Student: The target is a type II toxin-antitoxin system HicB family antitoxin from Pseudomonadota: MSRRFQVRSRDDNGRWLHEVFDATTGEAVFEPHPELSRCFDAAAMLESGLAVGEALELLAARPVSRKCGC

The starting design is a 92-residue minibinder: PPKYPKGEFTWEAPLEASLEAMKKDPSVRSISDIRRVIAEVFDIMVDEIFDSEEQRKRARAARKEFVRMALEQLLQAPEFREFLKELERRNQ

A model of the two together, with the target as the first chain:
């Protein structure tokens, strides 16, 4: 798979940290993030051509889990 | 030199290794088999990127989560979707 924006993970003293990076430069796009799924979503947004600021908002957003109690 | 950077891994590498391994393995016929291949790739990768058994044991505690996330990412890849269609044809 030849995607430009990818995710890498490392074990940081017993915790997994994840990074969205630009594979053409090897440089991280955002600061390391503890939630892997958000990093994949942000990388996909960048790959689709969305602005860096929009992908950053996804990384900062809290997950919202809502279920109707009806 | 190892195939993975020391202490870290880029997700594309084990995803590609998993797809290649399951394509070459004729015993892969089900989702359960696909998960097994992904777990085997993870175990090999962990042995390559960590130098100490303590680090490897901590990494192996994440095996199930790794398999779950890897499968989610593979399902988005056209190459994997084509493999699933071939797998269905093999099982008929």

Where do they meet?

Tutor: The binder's F9 and W11 form backbone hydrogen bonds with S9 and V7 of a target strand, and W11 also lies against the target's R8, L36 and F40. Binder residues M69 and Q73 rest on the target helix carrying F40, F50 and A59 on the target's W16, and E12 and L15 on its M1. All structures and outcomes here are computed, not measured. Each mutant is compared with the template, the best design so far.

Student: What happens with E8V, F9L and E12D in the binder?

Tutor: The mutant ranks about level, so the template stays. V8 touches the target's R8 instead of R10. L9 keeps the backbone bond to S9 but loses W16. The shorter D12 trades contacts with the target's M1 and S2 for a salt bridge to R3.

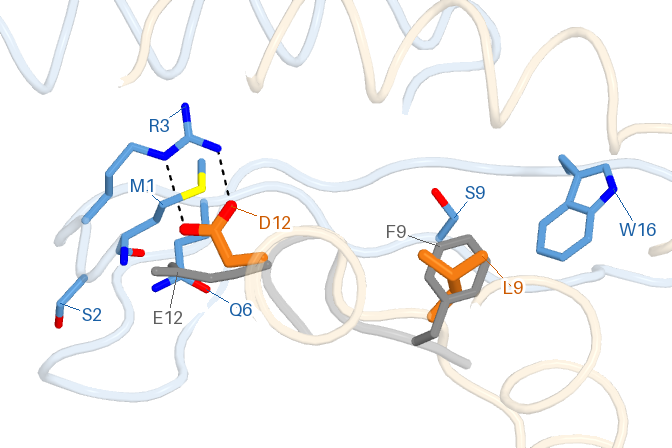
F9L and E12D near the target's R3, Q6, S9 and W16, with old side chains gray, new ones orange and target residues blue. In every panel, a dashed line is a polar contact in that particular model; only those that persist from model to model count as bonds in the text.

Student: And E16T, F50E and A62S?

Tutor: That underperforms in silico. T16 loses a faint contact with the target's M1, and although S62 meets the target's W16, E50 holds neither W16 nor D11. The pose shifts, breaking the bridge from binder R58 to D11. An acid plausibly suits this aromatic and acidic patch poorly, though the mutations aren't tested separately.

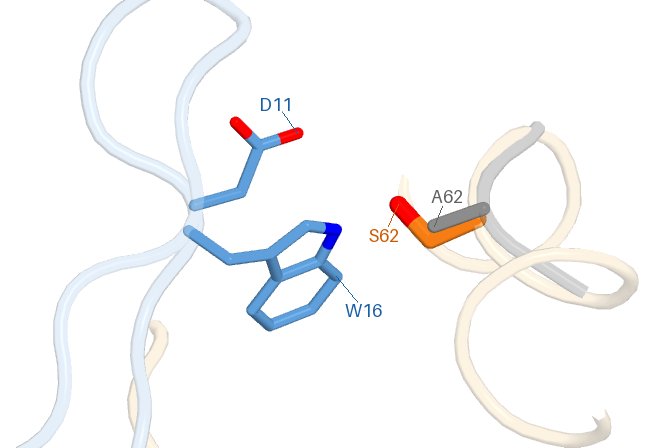
A62S beside the target's D11 and W16, with the old binder laid onto the new pose.

Student: What about F9L, F50Y and Q73L?

Tutor: It ranks far lower. No reliable pose emerges, so there are no new contacts to read. F9L was tolerated earlier, which casts suspicion on the hydroxyl added at 50, by the target's W16, or the amide removed at 73, by its F40.

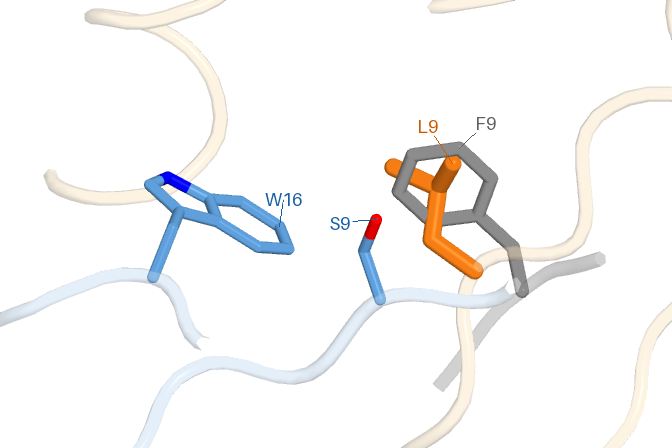
F9L with the target's S9 and W16.

Student: How does E8K with E12D fare?

Tutor: It underperforms badly, and its placement is uncertain. E12D did no evident harm alongside E8V, so lysine is the likelier problem. It would put a positive charge where E8 lay against the target's R10, with R8 also nearby.

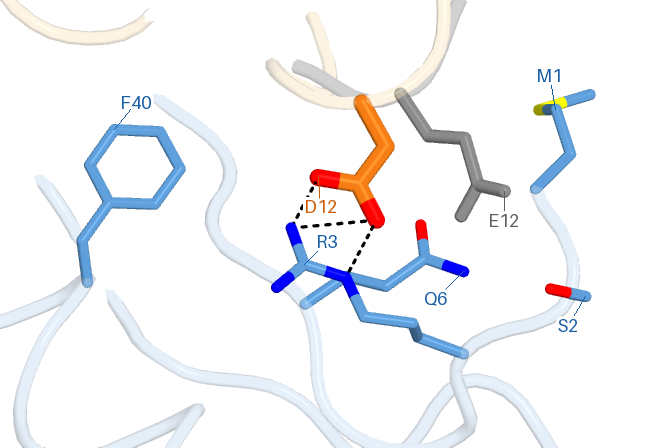
E12D among the target's M1, S2, R3, Q6 and F40.

Student: What do Q55W, R58L and A59T do?

Tutor: Together they rank much lower. L58 exchanges the salt bridge with the target's D11 for contact with W16, T59 loses W16, and W55 finds no lasting partner. The binder shifts, and its F9 leaves W16 too. Disturbed packing around that ring may be the cost.

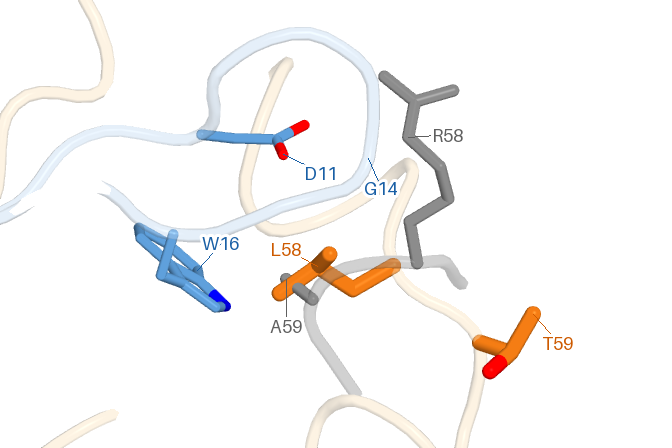
R58L and A59T near the target's D11, G14 and W16.

Student: And E12F, L15F and F50R?

Tutor: The mutant falls far below the template, with no dependable pose. Phenylalanine cannot make E12's hydrogen bond to the target's S2, and the new rings may crowd its M1. F50R also removes a ring from beside the target's W16. Any of these could matter.

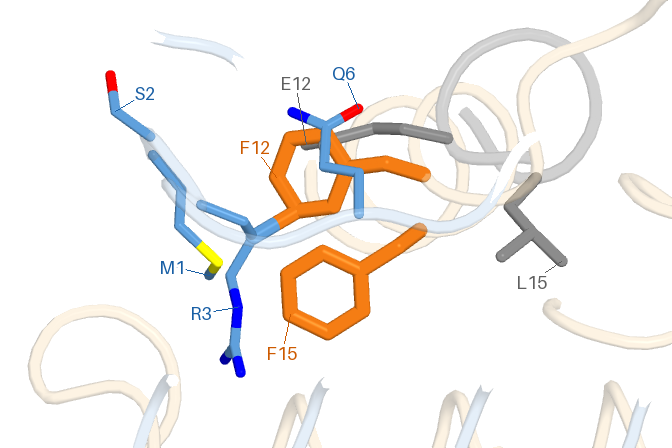
E12F and L15F by the target's M1, S2, R3 and Q6.

Student: What comes of W11F, E40D and Q73E?

Tutor: They underperform heavily, leaving the binding mode unresolved. The binder's E40 had no stable contact, whereas W11 spans the target's strand and helix and hydrogen-bonds to S9. Phenylalanine is smaller and lacks the ring NH, making it a reasonable suspect, but Q73E also puts a charge by the target's F40.

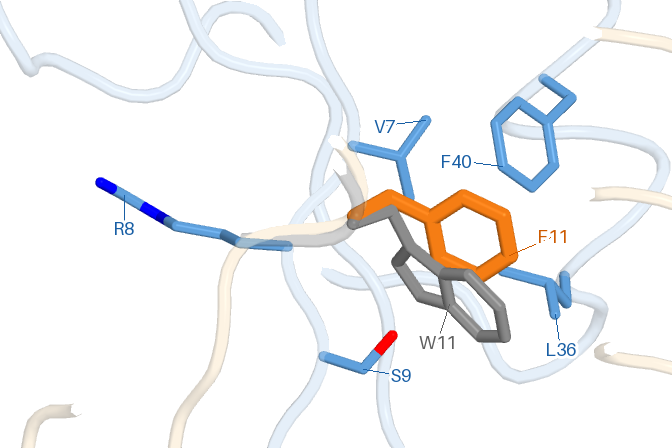
W11F amid the target's V7, R8, S9, L36 and F40.

Student: How about F9L with A62R?

Tutor: The ranking is essentially unchanged, and so is the template. L9 keeps the backbone bond to the target's S9 and touches W16. R62 lies against W16, which alanine only grazed, but that brings no clear gain.

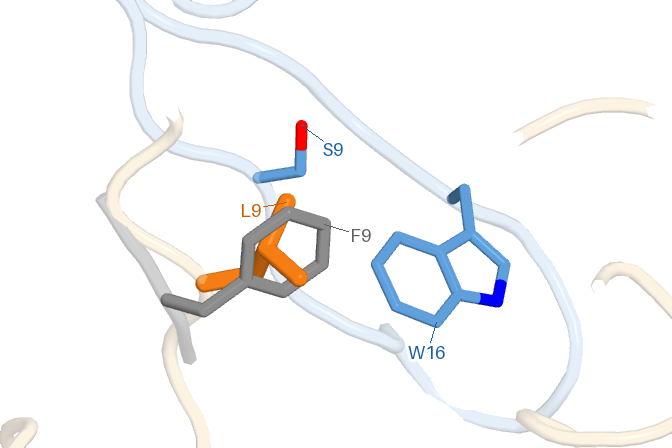
F9L next to the target's S9 and W16.

Student: And F9L, T10V and A62R together?

Tutor: This mutant outperforms the template in silico and replaces it. L9 still bonds to the target's S9, while R62 and now binder F66 touch W16. Only T10V separates it from the previous mutant, so valine earns the credit in this setting. Like threonine, it contacts the target's F21, but a methyl in place of the hydroxyl probably suits that ring better.

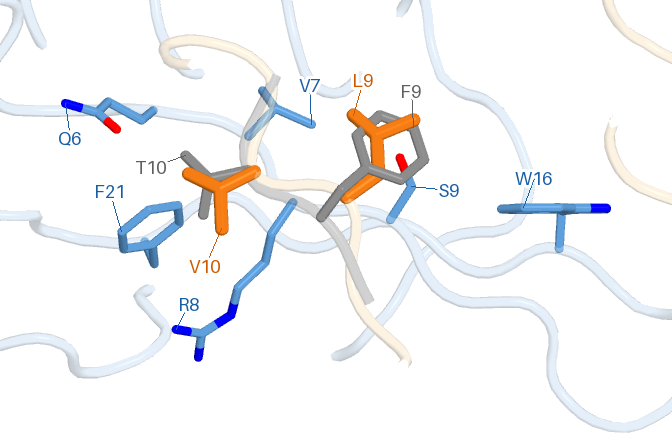
F9L and T10V along the target's Q6 to S9, with W16 and F21.

Student: What happens with E16N and M69L?

Tutor: The pair ranks higher, and both mutations join the template. N16 keeps contact with the target's M1 and adds a hydrogen bond to its backbone. L69 covers the target's L36, S37 and F40 as methionine did, with a less flexible side chain. Binder F66 also reaches the target's H18. Either mutation could be responsible.

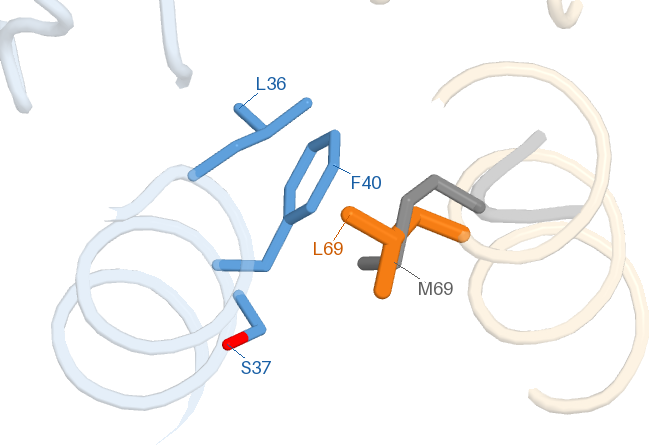
M69L against the target's L36, S37 and F40.

Student: And L9H with L69S?

Tutor: It ranks far below the template and yields no trustworthy pose. Both leucines become more polar residues. Serine is probably too small and polar to cover the target's L36 and F40, though histidine at the strand pairing may contribute.

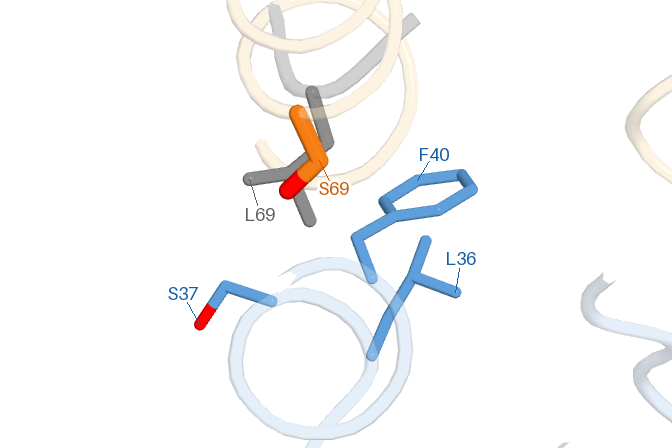
L69S with the target's L36, S37 and F40.

Student: What about E8V, E12D and D47N?

Tutor: It roughly ties, so none is carried forward. V8 loses the salt bridge E8 now makes with the target's R8, but also escapes the like charge of E19, and these effects may cancel. D12 keeps the bridge to the target's R3 and hydrogen-bonds to Q6. Position 47 has no regular contact either way.

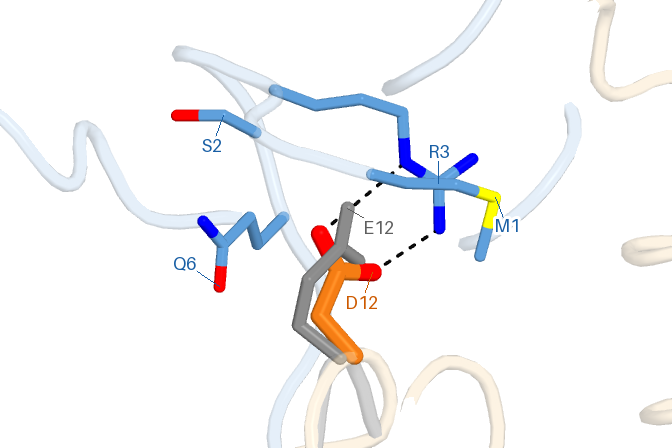
E12D near the target's M1, S2, R3 and Q6.

Student: How do A13D, F42L and R58P fare?

Tutor: They outperform the template, and all three are kept. Positions 13 and 42 make no sustained target contact before or after. P58 gives up the bridge to the target's D11 and settles against R15 and W16. Binder L9 and V46 gain contact with W16, while R62 loses it. So the bridge is dispensable here. Proline's compact ring may fit well, but indirect effects from the other mutations remain possible.

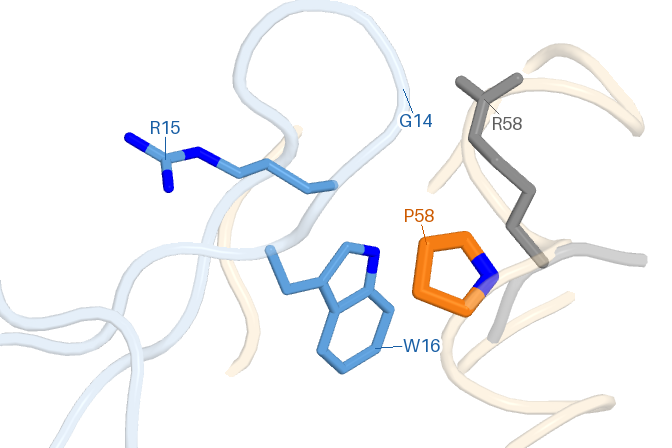
R58P by the target's G14, R15 and W16, with the old binder laid onto the new pose.

Student: And F50Q with E79I?

Tutor: That underperforms by a wide margin. F50 lay against the target's R10 and W16, whereas Q50 only brushes D11 and W16. I79 still touches the target's M1 but cannot make glutamate's hydrogen bond to its backbone. Both losses plausibly count.

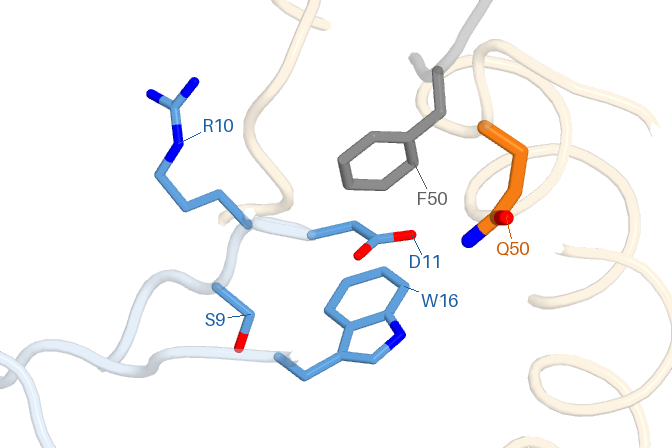
F50Q near the target's S9, R10, D11 and W16.

Student: What do L9H, V46Y and Q73W give?

Tutor: A much lower rank. H9 keeps the bond to the target's S9, and both H9 and Y46 touch W16. W73 spreads over the target's R3, F40, A43 and A44, yet binder E12 and L15 lose M1, and W11 loses R8. The larger side chains may displace their neighbours, though the contacts don't single out a cause.

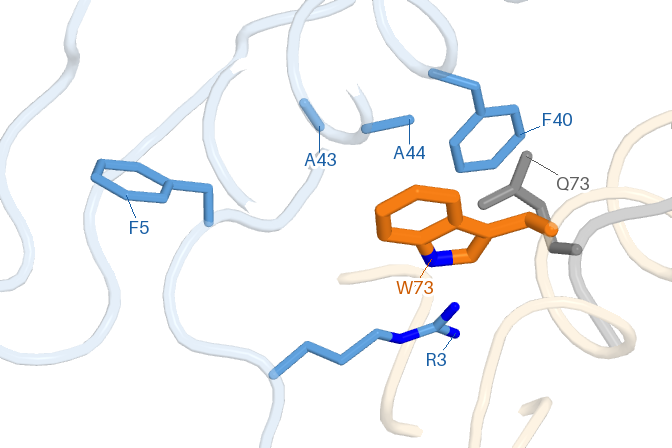
Q73W among the target's R3, F5, F40, A43 and A44.

Student: And L9F, V10S and Q73E?

Tutor: This mutant also ranks far lower, despite new polar contacts: S10 hydrogen-bonds to the target's Q6, and E73 forms a salt bridge with R3. F9 retains the target's S9 and W16, but binder V46 loses W16. Serine returns a hydroxyl to the position facing the target's F21, so the drop fits the earlier preference for valine, although Q73E may share the blame.

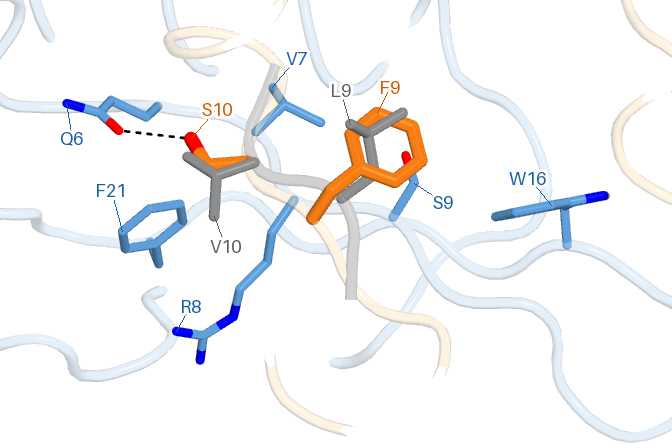
L9F and V10S beside the target's Q6 to S9, W16 and F21.

Student: Which design is best overall?

Tutor: The one carrying F9L, T10V, A13D, E16N, F42L, R58P, A62R, M69L and no other mutations. It ranks far above the start, with a confidently predicted interface: PPKYPKGELVWEDPLNASLEAMKKDPSVRSISDIRRVIAEVLDIMVDEIFDSEEQRKPARARRKEFVRLALEQLLQAPEFREFLKELERRNQ

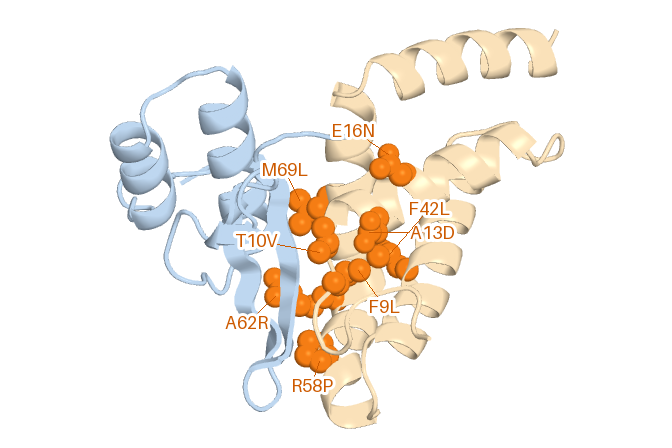
The final complex, with the target pale blue, the binder pale orange and side chains that differ from the start as orange spheres.

Student: What does this target want from a binder?

Tutor: The predictions favor backbone pairing from binder positions 9 and 11 to the target's S9 and V7, with leucine or phenylalanine at 9, valine at 10 against F21, and tryptophan at 11 reaching L36 and F40. They favor a nonpolar residue such as leucine at 69 on that same helix, and a largely nonpolar cluster of V46, F50, P58, A59 and F66 around the target's W16. Near the target's N-terminus, they favor glutamate or aspartate at 12 for R3, and hydrogen-bonding partners for M1's backbone, such as N16 and E79.

They disfavor lysine at 8, histidine at 9, serine at 10 or 69, and replacing W11, F50 or Q73, although each of these warnings comes from mutants with several mutations. An added salt bridge or broader contact does not by itself mean stronger predicted binding.